Client: The target is a DUF2726 domain-containing protein from Paenibacillus.

Target sequence: MWTLLSELLNQDDKYNNLIFTTQVYLKNLLNNTAKLNDEELSYVKHNSSVDFVIYYKLNKQPLLVIEVDGFSYHENNVQQSRRDVLKNGILKKYDLPLLRLATTGSNEEEKIKNELDKVLMGG

Starting antibody Fv, numbered sequentially along each chain: VH: EVQLVESGGDLVKPGGSLKLSCAASRFDFSFFYMSWVRQTPDKRLEWVATINGDGNKKYYPDSVKGRFTISRDNAKNTLYLQMSSLRSEDTAMYYCARIFRGNLQYWGQGTSVTVSS VL: DVVMTQTPLSLPVSLGDQASISCRSSQSLLDSDGNTYLHWYLQKPGQSPKVLMYKVSNRASGVSDRFSGSGSGTDFTLKISRVEAEDLGVYFCSQTHNKKITFGAGTKLELK

Modelled complex:
Amino acid sequence: MWTLLSELLNQDDKYNNLIFTTQVYLKNLLNNTAKLNDEELSYVKHNSSVDFVIYYKLNKQPLLVIEVDGFSYHENNVQQSRRDVLKNGILKKYDLPLLRLATTGSNEEEKIKNELDKVLMGG
Amino acid sequence: EVQLVESGGDLVKPGGSLKLSCAASRFDFSFFYMSWVRQTPDKRLEWVATINGDGNKKYYPDSVKGRFTISRDNAKNTLYLQMSSLRSEDTAMYYCARIFRGNLQYWGQGTSVTVSS
Amino acid sequence: DVVMTQTPLSLPVSLGDQASISCRSSQSLLDSDGNTYLHWYLQKPGQSPKVLMYKVSNRASGVSDRFSGSGSGTDFTLKISRVEAEDLGVYFCSQTHNKKITFGAGTKLELK
């Protein structure tokens, strides 16, 4: 994923002002906690993170959150499924677009490009 | 702060042609979709054209398709609208606007186009 | 094309009043991505339009919390809790679908 994002953001001049980071605390993506209920607030306070964030570097505005889902404990754990629902809901409340990727490869590049286009132009 | 300045509006006769320009500054012009939107004398807003950052995707309503062409020069940070076969119903204030997340985030001051005999 | 219908077309108010503006679309604005691309713009006298609200309920930067947007599907409402002189002007709702943009006819918010 790191290599894919690095290559993608360098291959096209329209992405020149985009950067990405990894393992970003969810609390660092939120301007405030005013939209959170008590369960969501507890979730954010426990240093919950997202796998990747693409930013517009001039103002450090988050543009797209990327989660890479593995075959490990996350897909088969009821508690982790609840945490994913909380994370998705929080990101939606704060208008932070989310792309979940099950695998890596060339299809993932096309999916990322399509989501960036939606961030620009909408639906 | 984002700056958009339209120019090239004029009085033209029906069937005439006109090219509008929009000078963009203080943002990464090549990243954003850009649009032209017009406001007719009755104060209604009408979308006219949209172009993506690369300039390879262009979108128009049926009312102007085939008569108007949106283009951009990313080296000059300039958006264009080439208008031909102008009609009296094309009389309007023409705005350029920057699009983000589907909305017209920033608008210029506009340039006035009048199509009259 | 998606037709946007605003009511009322003229809304006379006194300063301090609550104000409510309705926008209806000819088809659902719920996108397959779960977002609703319904936006509000304000054009103050002698000025260009400015974005006020985007995606139904999100305030644009610098917009007072006196403004709130709501609705779903085809029915949307913009509310102003206490009208101030700076709020006067024409309010437009707008939608984006398949790279196409349409606007309502506008609602003029003006003093009685």

Consultant: All structures and binding outcomes here are predictions from modelled interfaces, not measurements.

Client: The first variant is light-chain G34D + K99W. Gly34 makes a backbone hydrogen bond to target Lys92, while Lys99 forms a salt bridge with target Asp117 and packs against Met121. Good or bad for binding?

Consultant: Bad, by a large predicted margin. No reliable bound arrangement emerges, so there are no new contacts to read. Tryptophan cannot form the salt bridge, and aspartate restricts a backbone that glycine leaves flexible. Either could be responsible.

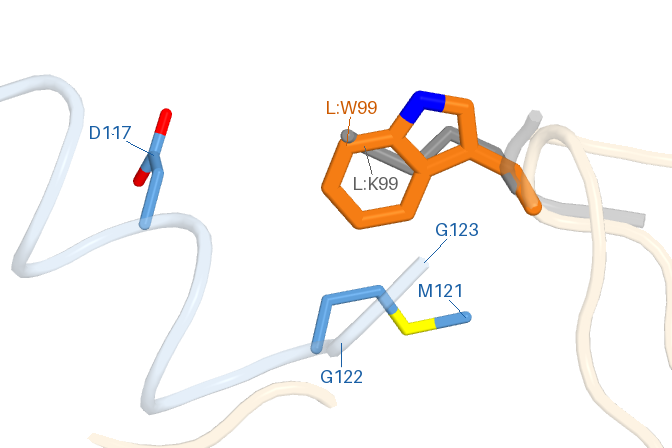
Light-chain K99W near target Asp117 and Met121, with the old side chain gray, the new one orange and target residues blue. Here and below, any dashes link polar atoms that lie close in one sampled model; some don't hold up in repeat predictions, and the text doesn't count them.

Client: Take heavy-chain D28E + Y33V. Asp28 hydrogen-bonds to target Asn17. Tyr33 hydrogen-bonds to target Asp117 and lies against it, Leu120 and Met121. Does this variant bind more tightly?

Consultant: No, predicted binding is far weaker, and the model cannot place the antibody with confidence. Valine lacks tyrosine's reach and hydroxyl, which makes it the likelier cause, though the mutations are not separated.

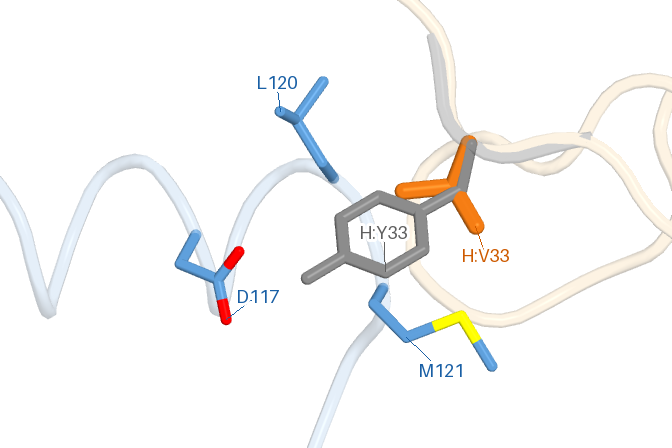
Heavy-chain Y33V laid onto the earlier design's pose, with target Asp117, Leu120 and Met121.

Client: Heavy-chain Ile99, in CDR-H3, rests against target Met121. Is I99F affinity-enhancing, affinity-reducing or affinity-neutral?

Consultant: Strongly affinity-reducing in the prediction, with no dependable complex. Both residues are hydrophobic, so shape is the probable issue: a rigid ring may not fit where several binder side chains already surround the methionine.

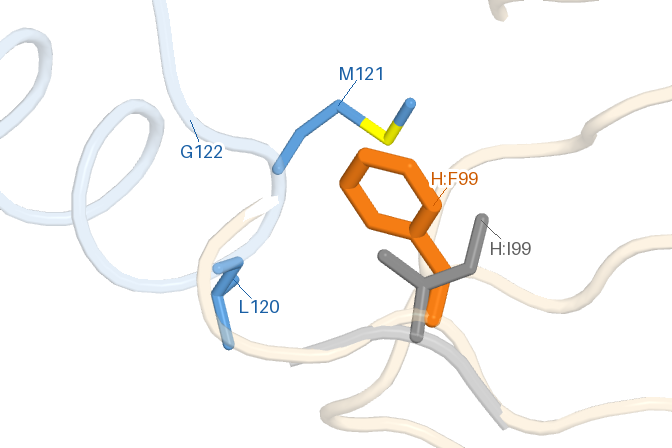
Heavy-chain I99F laid onto the earlier design's pose, with target Leu120, Met121 and Gly122.

Client: Heavy-chain Phe31, in CDR-H1, packs against target Leu18, Tyr56 and Leu120. Is binding better after F31Q, or not?

Consultant: Not. It is predicted to be much worse, and the binding mode becomes uncertain. Those target residues form a hydrophobic patch, which a flexible, polar glutamine presumably covers poorly.

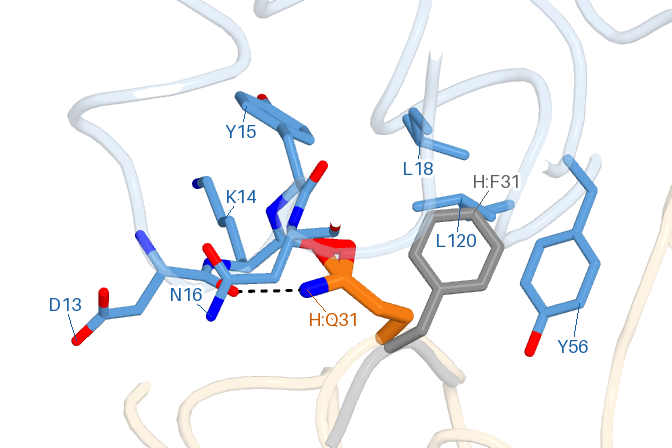
Heavy-chain F31Q with target Leu18, Tyr56 and Leu120.

Client: Heavy-chain Asp54 forms a salt bridge with target Lys14 but sits near the like-charged Asp12. Light-chain Ile101 only grazes target Met121. How would you characterise heavy-chain D54E + light-chain I101D?

Consultant: Very unfavourable: predicted binding suffers and no trustworthy pose remains. Glutamate could carry its charge closer to Asp12, while the new aspartate puts a charge beside a hydrophobic contact. The blame cannot be divided.

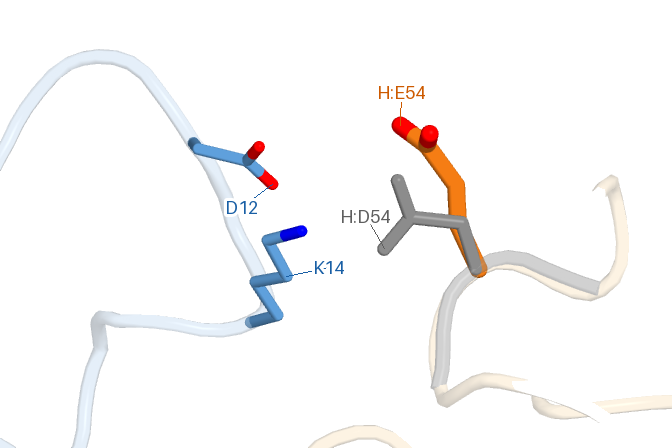
Heavy-chain D54E laid onto the earlier design's pose, with target Asp12 and Lys14.

Client: Heavy-chain Phe32 leans on target Tyr56. Is F32Y good or bad for binding?

Consultant: Very bad, according to the model, which finds no convincing complex. The only addition is a hydroxyl. It may lack room or a hydrogen-bond partner, but the contacts do not explain so large a loss.

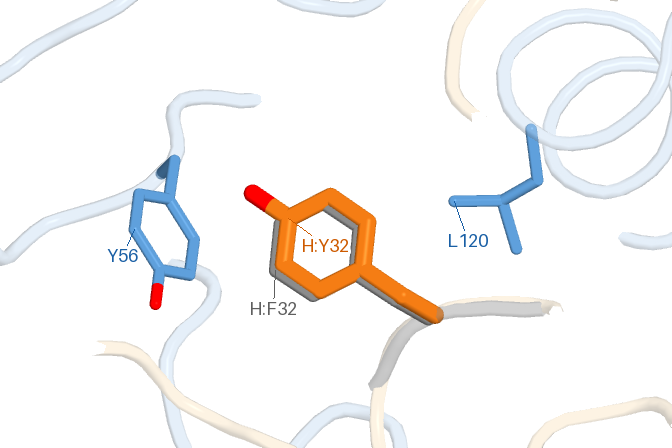
Heavy-chain F32Y with target Tyr56 and Leu120.

Client: Heavy-chain Ser30, in CDR-H1, just brushes target Lys14. Does S30Y bind more tightly than the best design so far?

Consultant: No, predicted binding is weaker. Tyr30 hydrogen-bonds to target Asn17 and heavy-chain Asp28 gains a hydrogen bond to target Tyr56, but heavy-chain Asp54 loses its salt bridge with Lys14. The bulky ring may shift the neighbouring loops at a cost the new bonds do not repay.

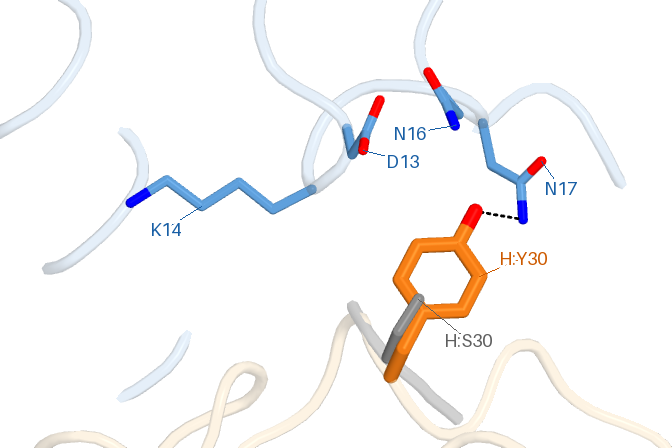
Heavy-chain S30Y with target Lys14 and Asn17.

Client: Back to light-chain Lys99 in CDR-L3, which pairs with target Asp117 and packs against Met121. How would you categorise K99S?

Consultant: Affinity-reducing, with a large computed loss and no settled pose. This time the position changes alone. Serine has neither the charge nor the long aliphatic stem, and either may matter. Tryptophan here could likewise have hurt the first variant.

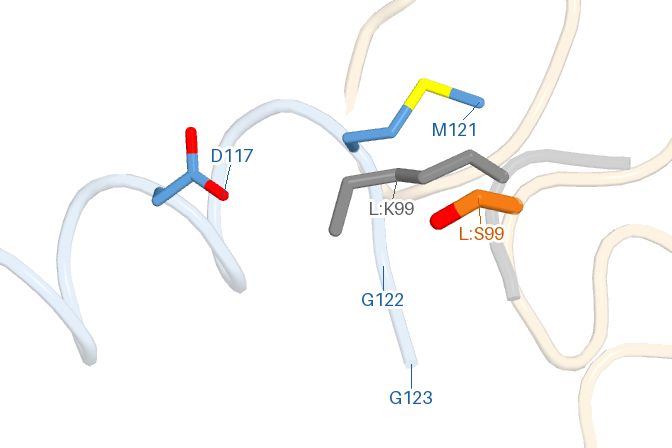
Light-chain K99S laid onto the earlier design's pose, with target Asp117 and Met121.

Client: Heavy-chain Arg101 forms a salt bridge with target Asp95 and backbone-to-backbone hydrogen bonds with Val119 and Leu120. Light-chain Asn35 has marginal contact with target Lys92. Is binding better after heavy-chain R101K + light-chain N35L?

Consultant: No, it is expected to be far worse, and the placement is unreliable. Lysine keeps the charge but lacks arginine's flat group of hydrogen-bond donors. Leucine might also disturb CDR-L1, so the cause stays open.

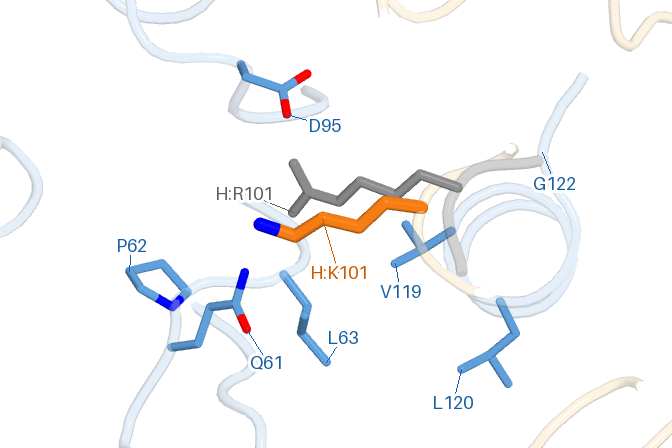
Heavy-chain R101K with target Asp95, Val119 and Leu120.

Client: What is the effect of heavy-chain R101M + G102Q? Arg101 has those same contacts, and Gly102 lightly touches target Leu120, Met121 and Gly122.

Consultant: Highly unfavourable in the prediction, without a credible bound structure. Methionine offers Asp95 no charge, and glutamine adds bulk where CDR-H3 approaches the target backbone. Both are plausible penalties.

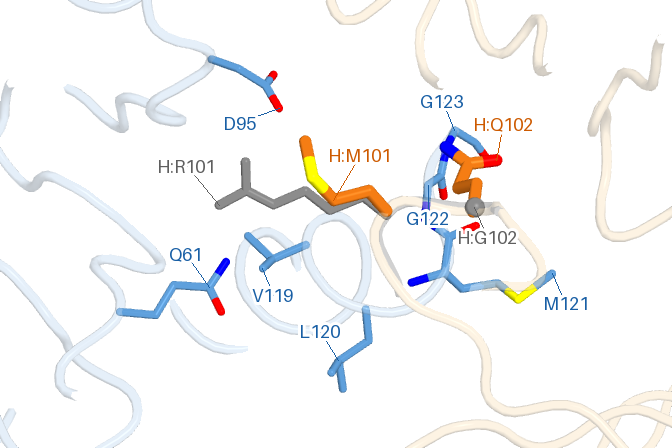
Heavy-chain R101M + G102Q laid onto the earlier design's pose, with target Asp95, Leu120, Met121 and Gly122.

Client: Light-chain Asn58, in CDR-L2, is only just in contact with target Lys35 and Asp95. Good or bad for binding: N58Y?

Consultant: Good, as predicted, and it becomes the best design so far. Tyr58 hydrogen-bonds to the backbone of target Lys92 and packs against Asp95. Light-chain Tyr54 and heavy-chain Arg101 also gain packing on Asp95, with Tyr54 adding a hydrogen bond, although light-chain Gly34 loses its bond to Lys92. The longer side chain appears to fill a loosely engaged edge.

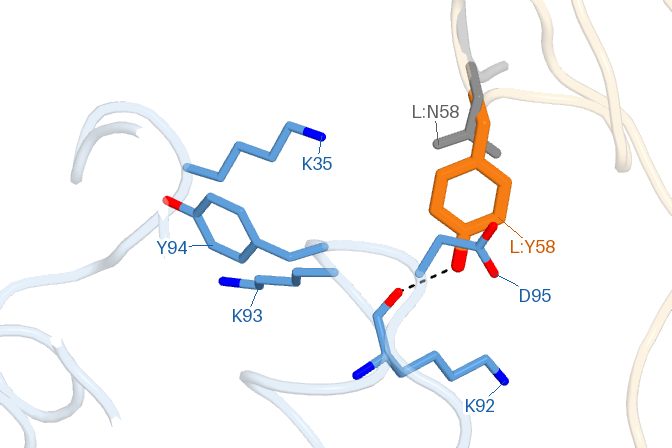
Light-chain N58Y with target Lys35, Lys92 and Asp95.

Client: In that design, heavy-chain Ser30 has no consistent target contact. Does adding S30N make it bind more tightly?

Consultant: Yes, the model favors it, and S30N is carried forward with light-chain N58Y. Asn30 hydrogen-bonds to target Asn17. Tyrosine made such a bond too and fared worse, so the advantage probably lies in reaching a partner with a compact side chain.

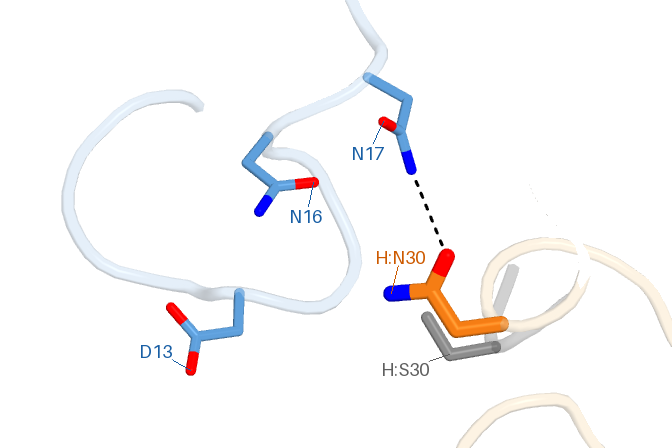
Heavy-chain S30N with target Asp13, Asn16 and Asn17.

Client: Heavy-chain Asp54, in CDR-H2, now makes only faint contact with target Lys14. Which category does D54Y fall into?

Consultant: Affinity-reducing, and sharply so in the prediction, leaving no well-defined complex. The faint contact does not account for that. Glutamate also appeared in a much weaker variant, so this loop may need a short side chain.

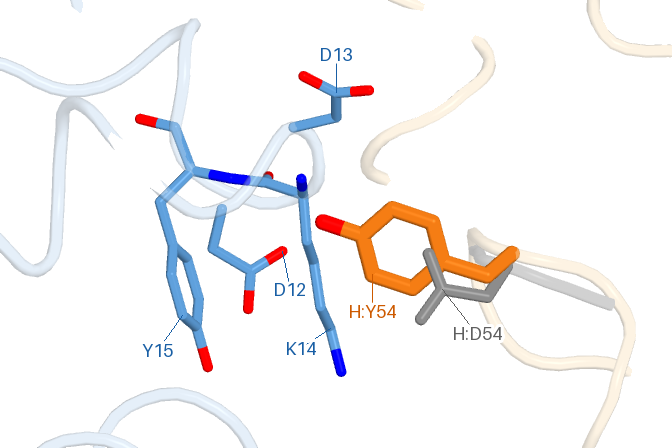
Heavy-chain D54Y laid onto the earlier design's pose, with target Asp12 and Lys14.

Client: Light-chain Asp31, in CDR-L1, skims target Gly123. Is binding better after D31S?

Consultant: Not better; predicted binding is about the same, so the mutation is not kept. Ser31 skims Gly123 too. Heavy-chain Phe31 and Asp54 gain packing on target Tyr15 and Lys14 respectively, without evident benefit. The charge at this peripheral position seems to matter little.

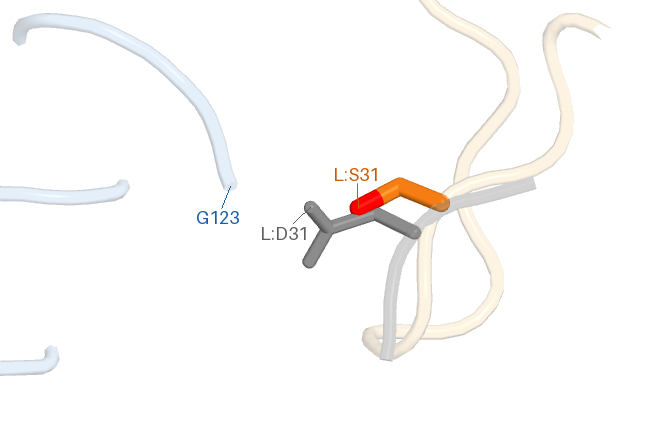
Light-chain D31S with target Gly123.

Client: Heavy-chain Asp28 now packs against target Asn17 and Tyr56, hydrogen-bonding to Tyr56 through both backbone and side chain. Light-chain Thr96 scarcely reaches target Met121. Characterise heavy-chain D28A + light-chain T96L.

Consultant: Favourable: predicted binding improves, and both mutations join the best design so far. Ala28 keeps the packing and the backbone bond, while Leu96 packs against target Met121 and Gly122. Heavy-chain Asn30 gains a bond to the backbone of target Asp13, and heavy-chain Phe31 and Asp54 pick up target Tyr15 and Lys14. Leucine may bury the methionine better and alanine may avoid the cost of desolvating a charge, but neither is tested alone.

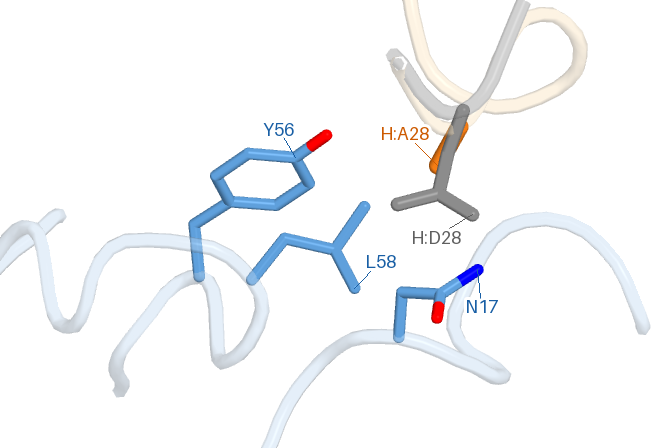
Heavy-chain D28A with target Asn17, Tyr56 and Leu58.

Client: Heavy-chain Arg101 packs against target Asp95 and retains its salt bridge and both backbone bonds. Gly102 now has a backbone bond to target Leu120. Is heavy-chain R101K + G102V good or bad?

Consultant: Bad, with a large predicted loss despite plentiful contacts. Lys101 keeps the salt bridge and the Val119 bond and adds one to Asp95's backbone, but loses the Leu120 bond. Val102 keeps its own bond and packs against target Met121 and Gly122. Farther away, heavy-chain Phe100 gains target Gln61, while heavy-chain Asn30 loses its Asp13 bond, heavy-chain Asp54 its Lys14 packing and light-chain Asp31 its Gly123 packing. The pair may seat the whole antibody less well.

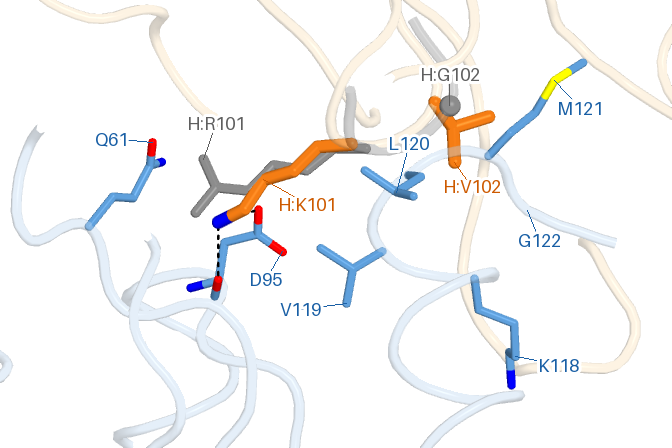
Heavy-chain R101K + G102V with target Asp95, Val119, Leu120, Met121 and Gly122.

Client: Heavy-chain Phe31 now touches target Tyr15, Leu18, Tyr56, Leu63 and Leu120, and Arg101 still engages Asp95, Val119 and Leu120. Does heavy-chain F31D + R101Q bind more tightly?

Consultant: No, modelled binding is far weaker, with no secure pose. Aspartate brings a charge to the hydrophobic patch where even glutamine fared badly, and Gln101 cannot form the salt bridge. Either might suffice.

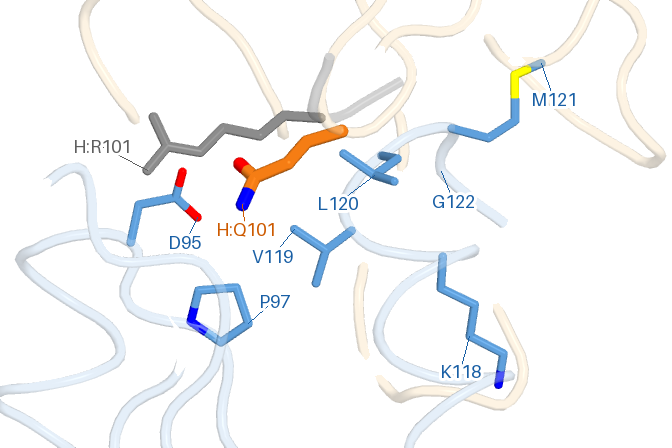
Heavy-chain R101Q with target Asp95, Val119 and Leu120.

Client: Which design is best overall?

Consultant: The one combining heavy-chain D28A + S30N with light-chain N58Y + T96L. It is predicted to bind far better than the start, with a confidently modelled interface.

Its sequence: VH: EVQLVESGGDLVKPGGSLKLSCAASRFAFNFFYMSWVRQTPDKRLEWVATINGDGNKKYYPDSVKGRFTISRDNAKNTLYLQMSSLRSEDTAMYYCARIFRGNLQYWGQGTSVTVSS VL: DVVMTQTPLSLPVSLGDQASISCRSSQSLLDSDGNTYLHWYLQKPGQSPKVLMYKVSYRASGVSDRFSGSGSGTDFTLKISRVEAEDLGVYFCSQLHNKKITFGAGTKLELK

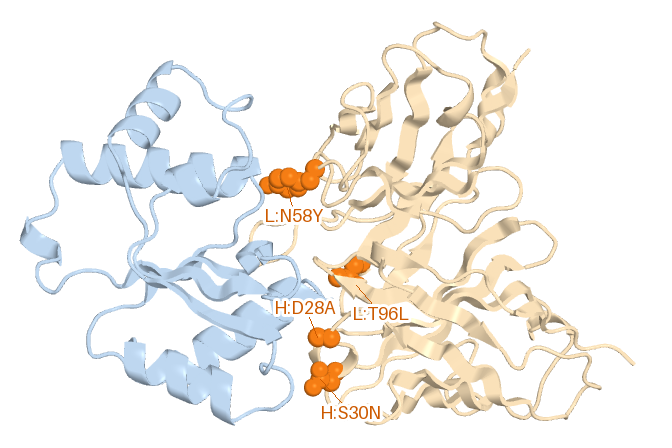
The whole final complex, with the target pale blue, the binder pale orange and side chains that differ from the start as orange spheres.

Client: What does this target want from a binder?

Consultant: The predictions favor close hydrophobic packing around target Leu120 and Met121. Heavy-chain Phe31 and Phe32 cover Leu120 and Tyr56, with Phe100 also against Leu120. Met121 is enclosed by heavy-chain Tyr33, Thr50 and Ile99 and light-chain Leu96 and Lys99. That lysine ends without its Asp117 salt bridge, so its length may matter as much as its charge. Tyr33 still hydrogen-bonds to Asp117.

Around target Asp95, they favor the positive charges of heavy-chain Arg101 and light-chain Lys55, supported by light-chain Tyr54 and Tyr58. Heavy-chain Arg101 and Gly102 also bond to the target backbone. Every variant replacing either fares much worse, though always with a second mutation. At the opposite edge, compact residues suit the heavy chain: Ala28, Asn30 and Asp54.

The predictions argue against polar residues at heavy-chain 31, a hydroxyl at 32, aromatic rings at 30, 54 or 99, and a short side chain at light-chain 99. Each modelled gain involves a position that had little or no target contact, with the hydrophobic core left in place.